Engineer: Which surface of the target does the binder cover?

Analyst: A strand and helix near the N-terminus, along with neighboring strands. The target is a bacterial mRNA interferase toxin of the RelE/StbE family, from a type II toxin-antitoxin system. All structures and binding outcomes here are computed predictions, not measurements.

Engineer: The target sequence is: MTASFTLRFRKQYQKLSQEHKTKFDKQLTFLLANLRHPSLRAKKYDETNDIWQARVDDDYRFYFQIDGETYVLLSIIPHPK

The starting antibody Fv is: VH: QVQLVQSGAEVKKPGASVKVSCKASGYSLSRTTIHWVRQAPGQGLEWIGEFETRIRTTNYNEKFKSKATMTVDTSTNTAYMELSSLRSEDTAVYYCASVQFLSPTEIEEYWGQGTLVTVSS VL: DIQMTQSPSSLSASVGDRVTITCSASSSINVAYWYQQKPGKAPKLLIYDTSKLESGVPSRFSGSGSGTDYTFTISSLQPEDIATYYCQQDTEDPATFGQGTKVEIK

The predicted pose of the binder on its target:
């Protein structure tokens, strides 16, 4: 599997602390290796648009679509409490 | 070989429209963000807007929102920008650039050669 | 809009000199980008995310900075470095460029 990133995702990523950037980078390696990696807690978030949600940590989630062998990273935002 | 090739120079009268093309070779625009930038003679660079090809969303500089229309045809691997209601101050070289994000921190960016649009009465 | 102010507007230096260009943003930005534009050519991205070199860019080019103050450096100026250099921000829409710095060899 490969990844591609939208501009929206990249701008949101740039606003993250270095700690959260490092955590996301680790989660991305898990995603590329195995969608079912337990740390990701990956699940379908929007059935209509086929958007998935996965975990960065308690504070942040990221959202993606699966297009063939490519994960399209759409956004990375705080998790609502 | 990887390149972006833009359409040729245009001379227009005030009030006319122009459509500039930007064709990619050696890679697909389908996973890229397309930027359009202009440079008036002897001046600096001005961002017009961007097109996120994967999700087909646009983001225009408010200054250009009523003047520019950006599209991408993935089947021909060509980006377009149409400028309407041309005025003499729209005389500039117009560049397209494609940006692909290889990771959150790695980018690959290619520029077209530029298209001179001259608007004169 | 975030205004990007470059300094100096032009400079002339000898081959081998260290060249420094600064860029000041009117409000805090996340990262800066640096472009090189040779006469009659499209801009070329040299530095992205403040300090990262684009593929194929020589290591004599570097960038640093944070907040509102960013610096671009050529450690040893070469004849092929004659160009105008621009900083850019894309933290807030619209993306904006500095006014440019023209670099010449004396």
């Amino acid at each position: 599997m490969t990844a591609s990133f939208t501009l929206r995702f990249r701008k949101q990523y740039q606003k993250l602390s270095q700690e959260h950037k490092t955590k996301f980078d680790k989660q991305l390696t898990f995603l590329l290796a195995n969608l079912r990696h337990p740390s990701l807690r990956a699940k379908k978030y929007d059935e209509t648009n086929d958007i998935w949600q996965a975990r960065v940590d308690d504070d942040y989630r990221f959202y993606f679509q699966i297009d063939g062998e490519t994960y399209v990273l759409l956004s990375i935002i705080p998790h609502p409490k | 070989q990887v390149q972006l090739v833009q359409s040729g120079a245009e001379v227009k009268k005030p009030g006319a429209s122009v459509k500039v093309s930007c064709k990619a070779s050696g890679y697909s625009l389908s996973r890229t963000t397309i930027h359009w930038v202009r440079q008036a003679p002897g001046q600096g660079l001005e961002w017009i807007g961007e097109f996120e090809t994967r999700i087909r969303t646009t983001n225009y500089n408010e200054k250009f929102k009523s003047k520019a229309t950006m599209t991408v045809d993935t089947s021909t691997n060509t980006a377009y920008m149409e400028l309407s209601s041309l005025r003499s101050e729209d005389t500039a070289v117009y560049y397209c650039a494609s940006v692909q994000f290889l990771s959150p921190t790695e980018i690959e960016e290619y520029w077209g050669q530029g298209t001179l649009v001259t608007v004169s009465s | 809009d975030i205004q990007m102010t470059q300094s100096p507007s032009s400079l002339s230096a000898s081959v081998g000199d260290r060249v420094t260009i600064t860029c000041s943003a009117s409000s805090s930005i996340n990262v800066a980008y640096w472009y090189q534009q040779k006469p009659g050519k499209a801009p070329k991205l040299l530095i992205y995310d403040t300090s990262k070199l684009e593929s194929g860019v020589p290591s004599r080019f570097s960038g640093s900075g944070s907040g509102t103050d960013y610096t671009f450096t050529i450690s040893s100026l070469q004849p092929e470095d004659i160009a105008t250099y621009y900083c850019q921000q894309d933290t807030e829409d619209p993306a904006t460029f500095g006014q440019g710095t023209k670099v010449e060899i004396k």

With the heavy chain (HC) and light chain (LC) each numbered sequentially, how does it sit?

Analyst: HC F101 lies against target F5, T6, L7 and R10, while HC R54 forms a salt bridge with target D67. Acidic LC residues pair with R10 and K11 on the target's helix.

Engineer: Is predicted binding diminished with HC P104→K?

Analyst: No, it is enhanced, and this design becomes the current lead. The proline in CDR-H3 rests on target F5. Lysine gives that up, but forms a salt bridge with target D25 and a backbone hydrogen bond with R10. HC R31 also gains contacts with target D67 and V72, so the benefit may extend beyond the new charge pair.

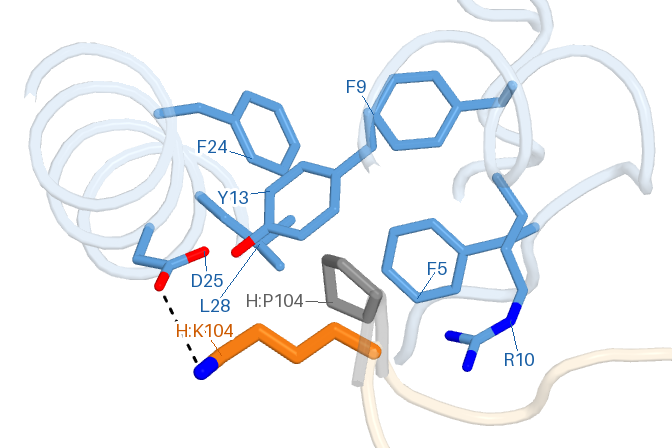
HC P104→K near target F5, R10, Y13 and D25, with the old side chain gray, the new one orange and target residues blue. Here and below, any dashes link polar atoms that lie close in one sampled model; a bond that most other predictions lack is treated as absent in the text.

Engineer: For LC D90→Y, which way does binding go?

Analyst: The prediction hardly moves, so the change is not kept. The CDR-L3 aspartate touches target K11, and the larger tyrosine reaches L7 as well. However, HC E50 loses a salt bridge with K11, which may offset the added packing.

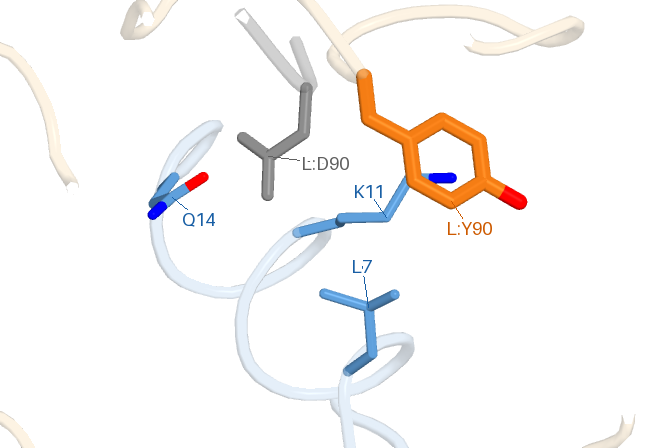
LC D90→Y with target L7, K11 and Q14.

Engineer: In what direction, if any, would HC R31→D + HC K104→A + LC D90→Y move binding?

Analyst: Upward in the prediction, and all three carry forward. The pose shifts. In CDR-H1, HC 31 trades contacts with target D67, T70 and V72 for a hydrogen bond to S4. HC A104 gives up the D25 salt bridge and nestles against target F5 and Y13, while LC Y90 covers L7 and K11. HC E52 gains a hydrogen bond to the target's L7 backbone. No single change can take the credit, but the D25 pairing appears dispensable.

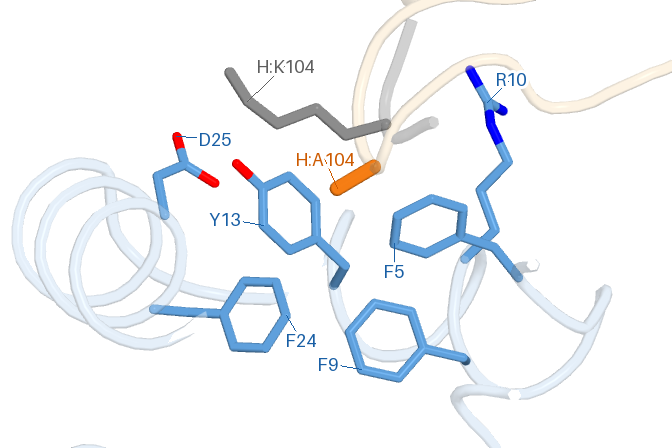
HC K104→A with target F5, R10, Y13 and D25.

Engineer: Evaluate the effect of LC E54→Q on affinity.

Analyst: There is no discernible predicted effect, and the current lead stands. Neither side chain at this CDR-L2 position makes lasting contact with the target, which probably explains why removing the charge matters so little.

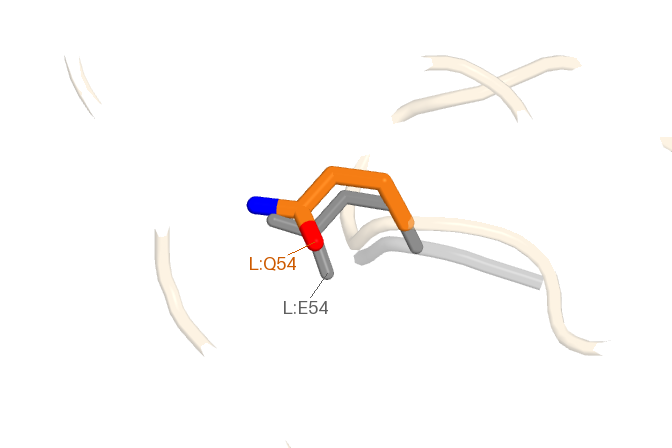
LC E54→Q, with no target residue close enough to draw.

Engineer: Does HC E50→L diminish binding?

Analyst: No, modelled binding improves, and the leucine is kept. In the current lead, this CDR-H2 glutamate only grazes target L7 and no longer pairs with K11. Leucine packs against L7, and a nonpolar neighbor plausibly suits that side chain better than an unpaired charge.

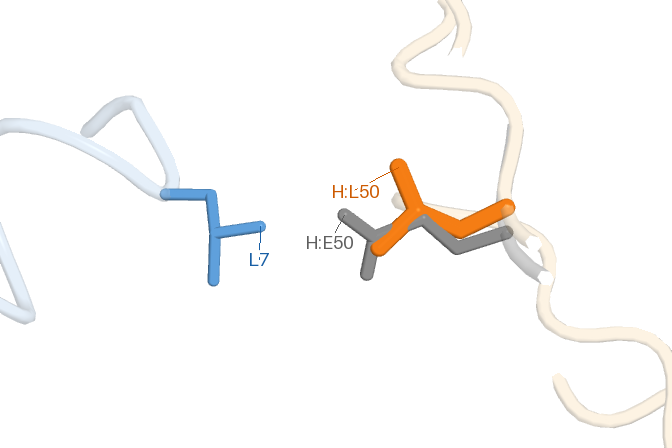
HC E50→L with target L7.

Engineer: What is the direction for HC R54→E?

Analyst: Sharply downward in the prediction, so it is dropped. The CDR-H2 arginine hydrogen-bonds to target S4, lies against V72 and forms a salt bridge with D67. The glutamate design has no reliable pose from which to read contacts. Losing the salt bridge and placing an acid near D67 is a likely cause.

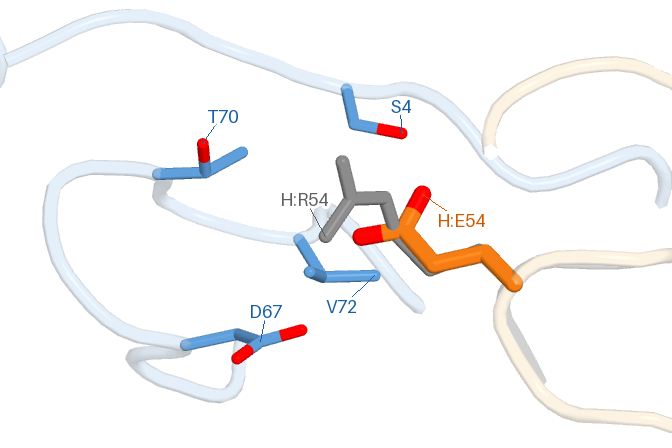
HC R54→E, laid onto the earlier design's pose, with target S4, D67, T70 and V72.

Engineer: Where would HC E52→L + HC A104→T + LC Y90→S move binding?

Analyst: Far downward, as computed, and none is kept. Again the binder cannot be placed with confidence. Leucine cannot make HC E52's side-chain hydrogen bond to the target's L7 backbone, threonine adds bulk beside F5 and Y13, and serine lacks the ring that covers L7 and K11. Any or all of these could be responsible.

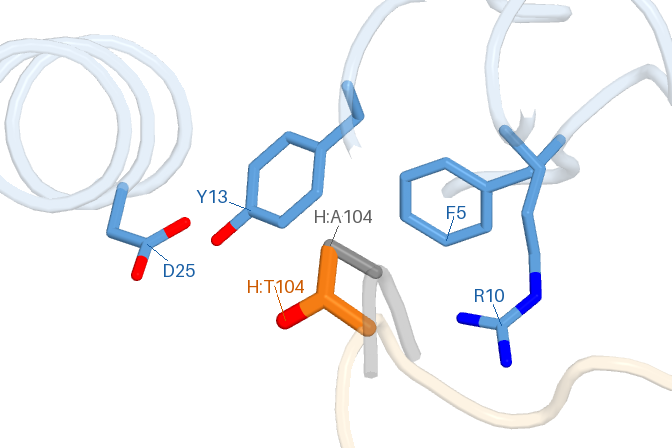
HC A104→T, laid onto the earlier design's pose, with target F5, R10, Y13 and D25.

Engineer: How does HC R54→Y affect affinity?

Analyst: Predicted affinity decreases greatly, so arginine stays. Tyrosine still touches target V72 and hydrogen-bonds to D67, but the salt bridge and the S4 contact disappear. Together with the glutamate result, this suggests the site needs a positive charge that a neutral hydrogen bond cannot replace.

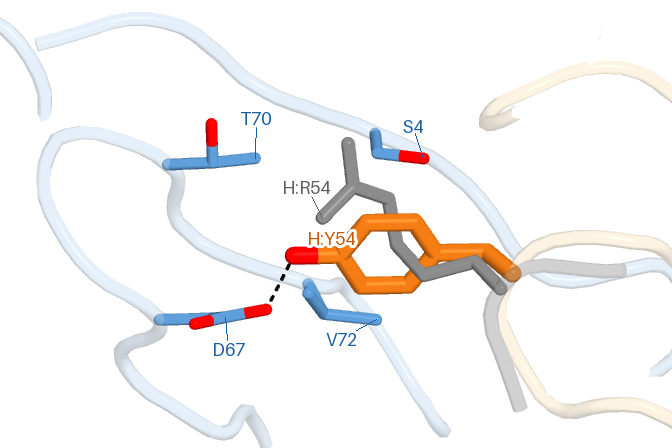
HC R54→Y with target S4, D67, T70 and V72.

Engineer: Is binding diminished with HC I107→L + LC D49→E?

Analyst: No, it is predicted to stay about level, and neither is adopted. In CDR-H3, leucine packs on target R10, which isoleucine only brushes, and nearby loop residues gain backbone hydrogen bonds with R10. In CDR-L2, glutamate preserves aspartate's salt bridge with target R10 and hydrogen bond to Q14. The added contacts bring no evident benefit.

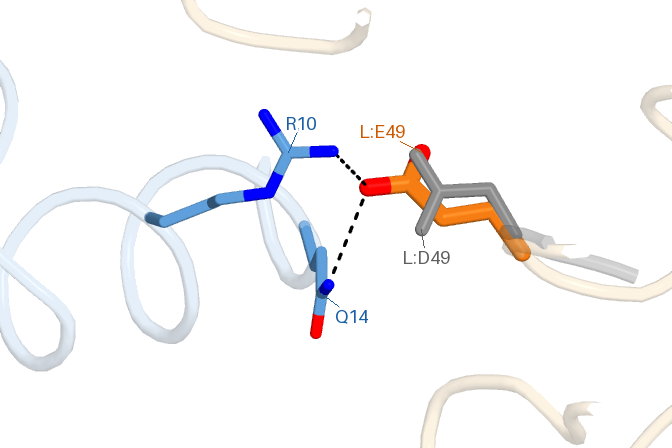
LC D49→E with target R10 and Q14.

Engineer: For LC S51→N, is there a shift either way?

Analyst: None to speak of in the prediction, so serine remains. This CDR-L2 position has no persistent target contact with either small polar side chain.

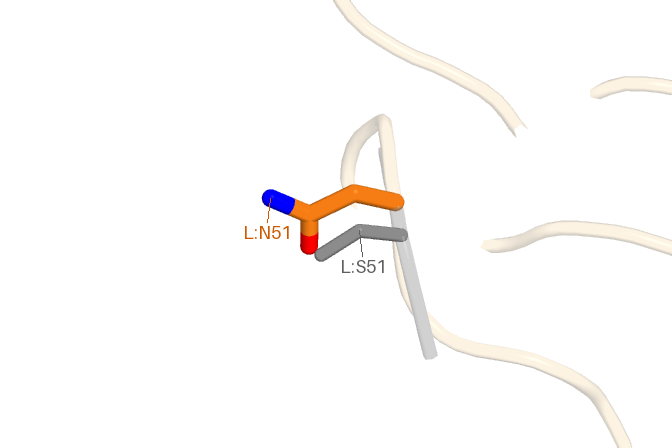
LC S51→N, with no target residue close enough to draw.

Engineer: In what direction would HC D31→R + LC N30→R move binding?

Analyst: Steeply downward in the model, and both are discarded. HC R31 swaps the hydrogen bond to target S4 for a salt bridge with D67 and contact with T70. In CDR-L1, arginine touches target Q14 as well as K15, which asparagine already reaches. HC R54 loses its bond to S4, and HC A104 leaves Y13. A positive charge beside K15 may be unfavorable, as may a second arginine near D67, but the effects cannot be separated.

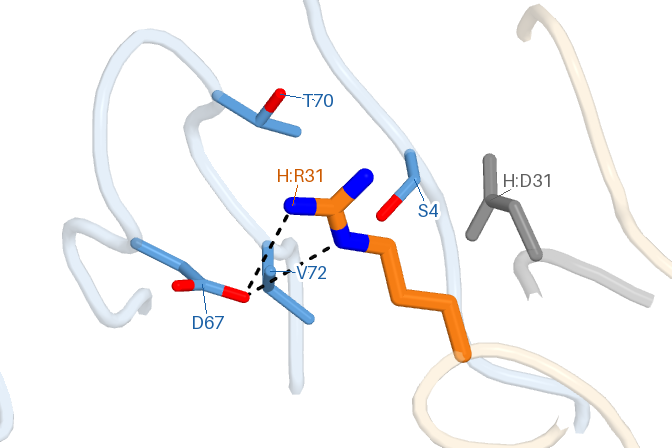
HC D31→R with target S4, D67, T70 and V72.

Engineer: Evaluate HC T33→L + LC T91→D.

Analyst: Predicted affinity increases, making this the current lead. The CDR-H1 threonine has no stable contact at this stage, whereas leucine packs against target L7. The CDR-L3 aspartate skims target K11 and K15, where threonine skims only K11. HC T105 and I107 engage target R10, although HC A104 loses its bond to R10 and HC R54 its bond to S4. Nonpolar packing and charge complementarity could both contribute.

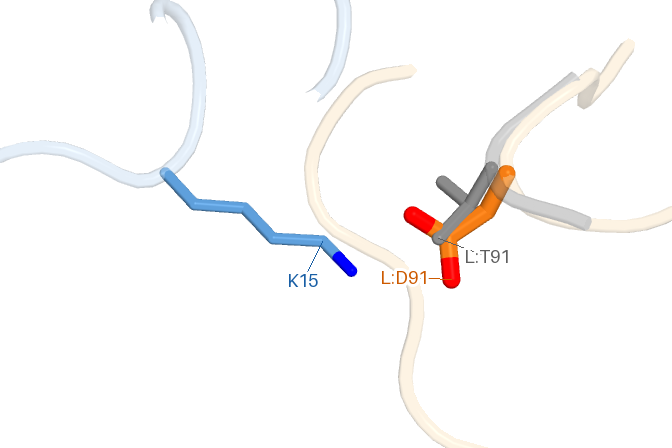
LC T91→D with target K15.

Engineer: Does HC F101→V + LC Y48→T + LC D91→G diminish binding?

Analyst: Yes, predicted binding falls, and the current lead stands. Valine in CDR-H3 keeps target F5 and R10 but loses phenylalanine's reach to T6 and L7. The framework change at LC 48 removes a glancing contact with target R10, and glycine removes the acid near K11 and K15. LC D49 also loses its salt bridge with R10. Shrinking these side chains together seems to loosen the interface.

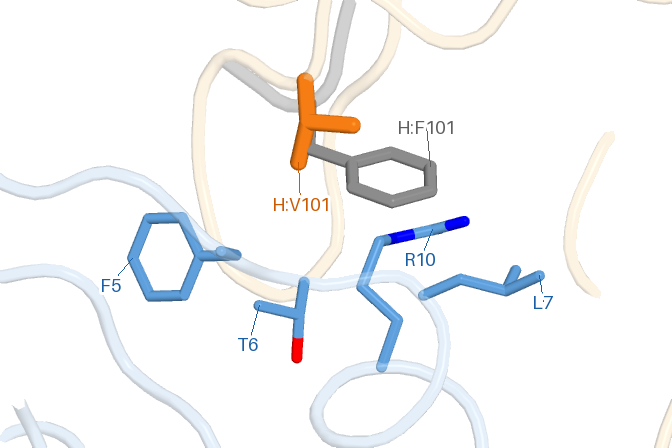
HC F101→V with target F5, T6, L7 and R10.

Engineer: Which way does binding go for HC F101→Y + HC S103→T + LC Y90→E?

Analyst: Downward in the prediction, so none carries forward. HC Y101 retains target F5, L7 and R10 but loses T6. HC 103 has only marginal contact with F5 either way. LC E90 keeps the backbone hydrogen bond with target K11 but loses tyrosine's packing on L7. Poorer coverage of T6 and L7 is a plausible cause, though no change is isolated.

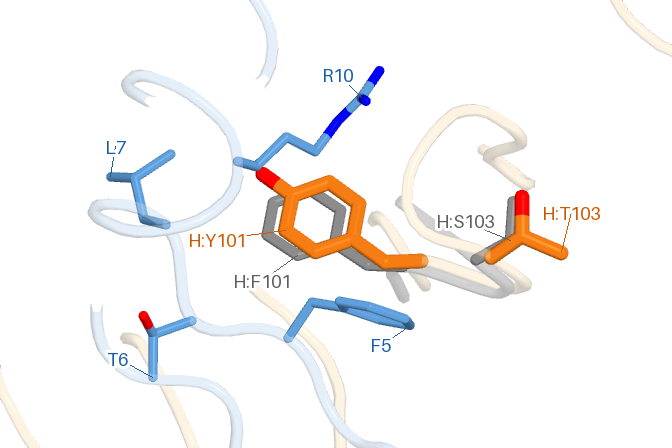
HC F101→Y + HC S103→T with target F5, T6, L7 and R10.

Engineer: Would HC A104→P move binding?

Analyst: It is predicted to stay roughly put, so alanine remains. Proline sits against target F5 and Y13 just as alanine does, although HC T105 loses its backbone hydrogen bond with R10. In this pose, either compact side chain seems to fit.

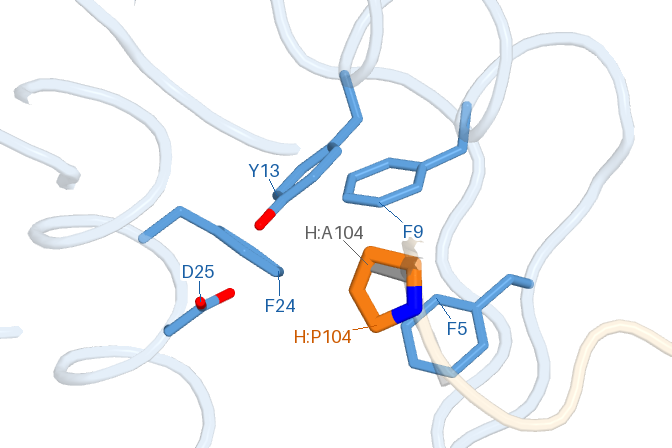
HC A104→P with target F5, F9, Y13, F24 and D25.

Engineer: Which design is best overall?

Analyst: The one carrying HC R31→D + HC T33→L + HC E50→L + HC P104→A + LC D90→Y + LC T91→D. It is predicted to bind far better than the start, with a confidently modelled interface.

Its sequence is: VH: QVQLVQSGAEVKKPGASVKVSCKASGYSLSDTLIHWVRQAPGQGLEWIGLFETRIRTTNYNEKFKSKATMTVDTSTNTAYMELSSLRSEDTAVYYCASVQFLSATEIEEYWGQGTLVTVSS VL: DIQMTQSPSSLSASVGDRVTITCSASSSINVAYWYQQKPGKAPKLLIYDTSKLESGVPSRFSGSGSGTDYTFTISSLQPEDIATYYCQQYDEDPATFGQGTKVEIK

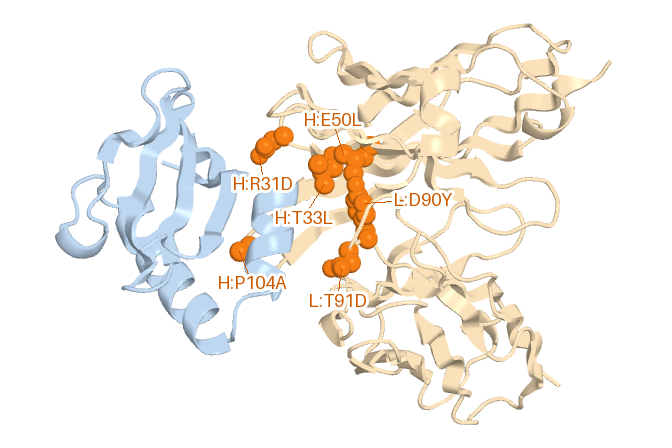
The whole final complex, with the target pale blue, the binder pale orange and side chains that differ from the start as orange spheres.

Engineer: What does this target want from a binder?

Analyst: The predictions favor nonpolar cover around target L7, with leucines at HC 33 and 50, phenylalanine at HC 101 and tyrosine at LC 90. Of these, only HC L50 shows a benefit on its own. Alanine or proline at HC 104 suits target F5 and Y13.

Around that core, they favor arginine at HC 54 facing target D67, and an acid at LC 49 for R10 and Q14. With less direct evidence, they favor HC D31 bonding to target S4, HC E52 bonding to the L7 backbone, and LC D91 near K11 and K15.

Above all, they argue against giving up the positive charge at HC 54. From combined changes, they also caution against replacing HC F101 or LC Y90, and against placing arginines at both HC 31 and LC 30. Polar swaps away from the interface offer no predicted gain.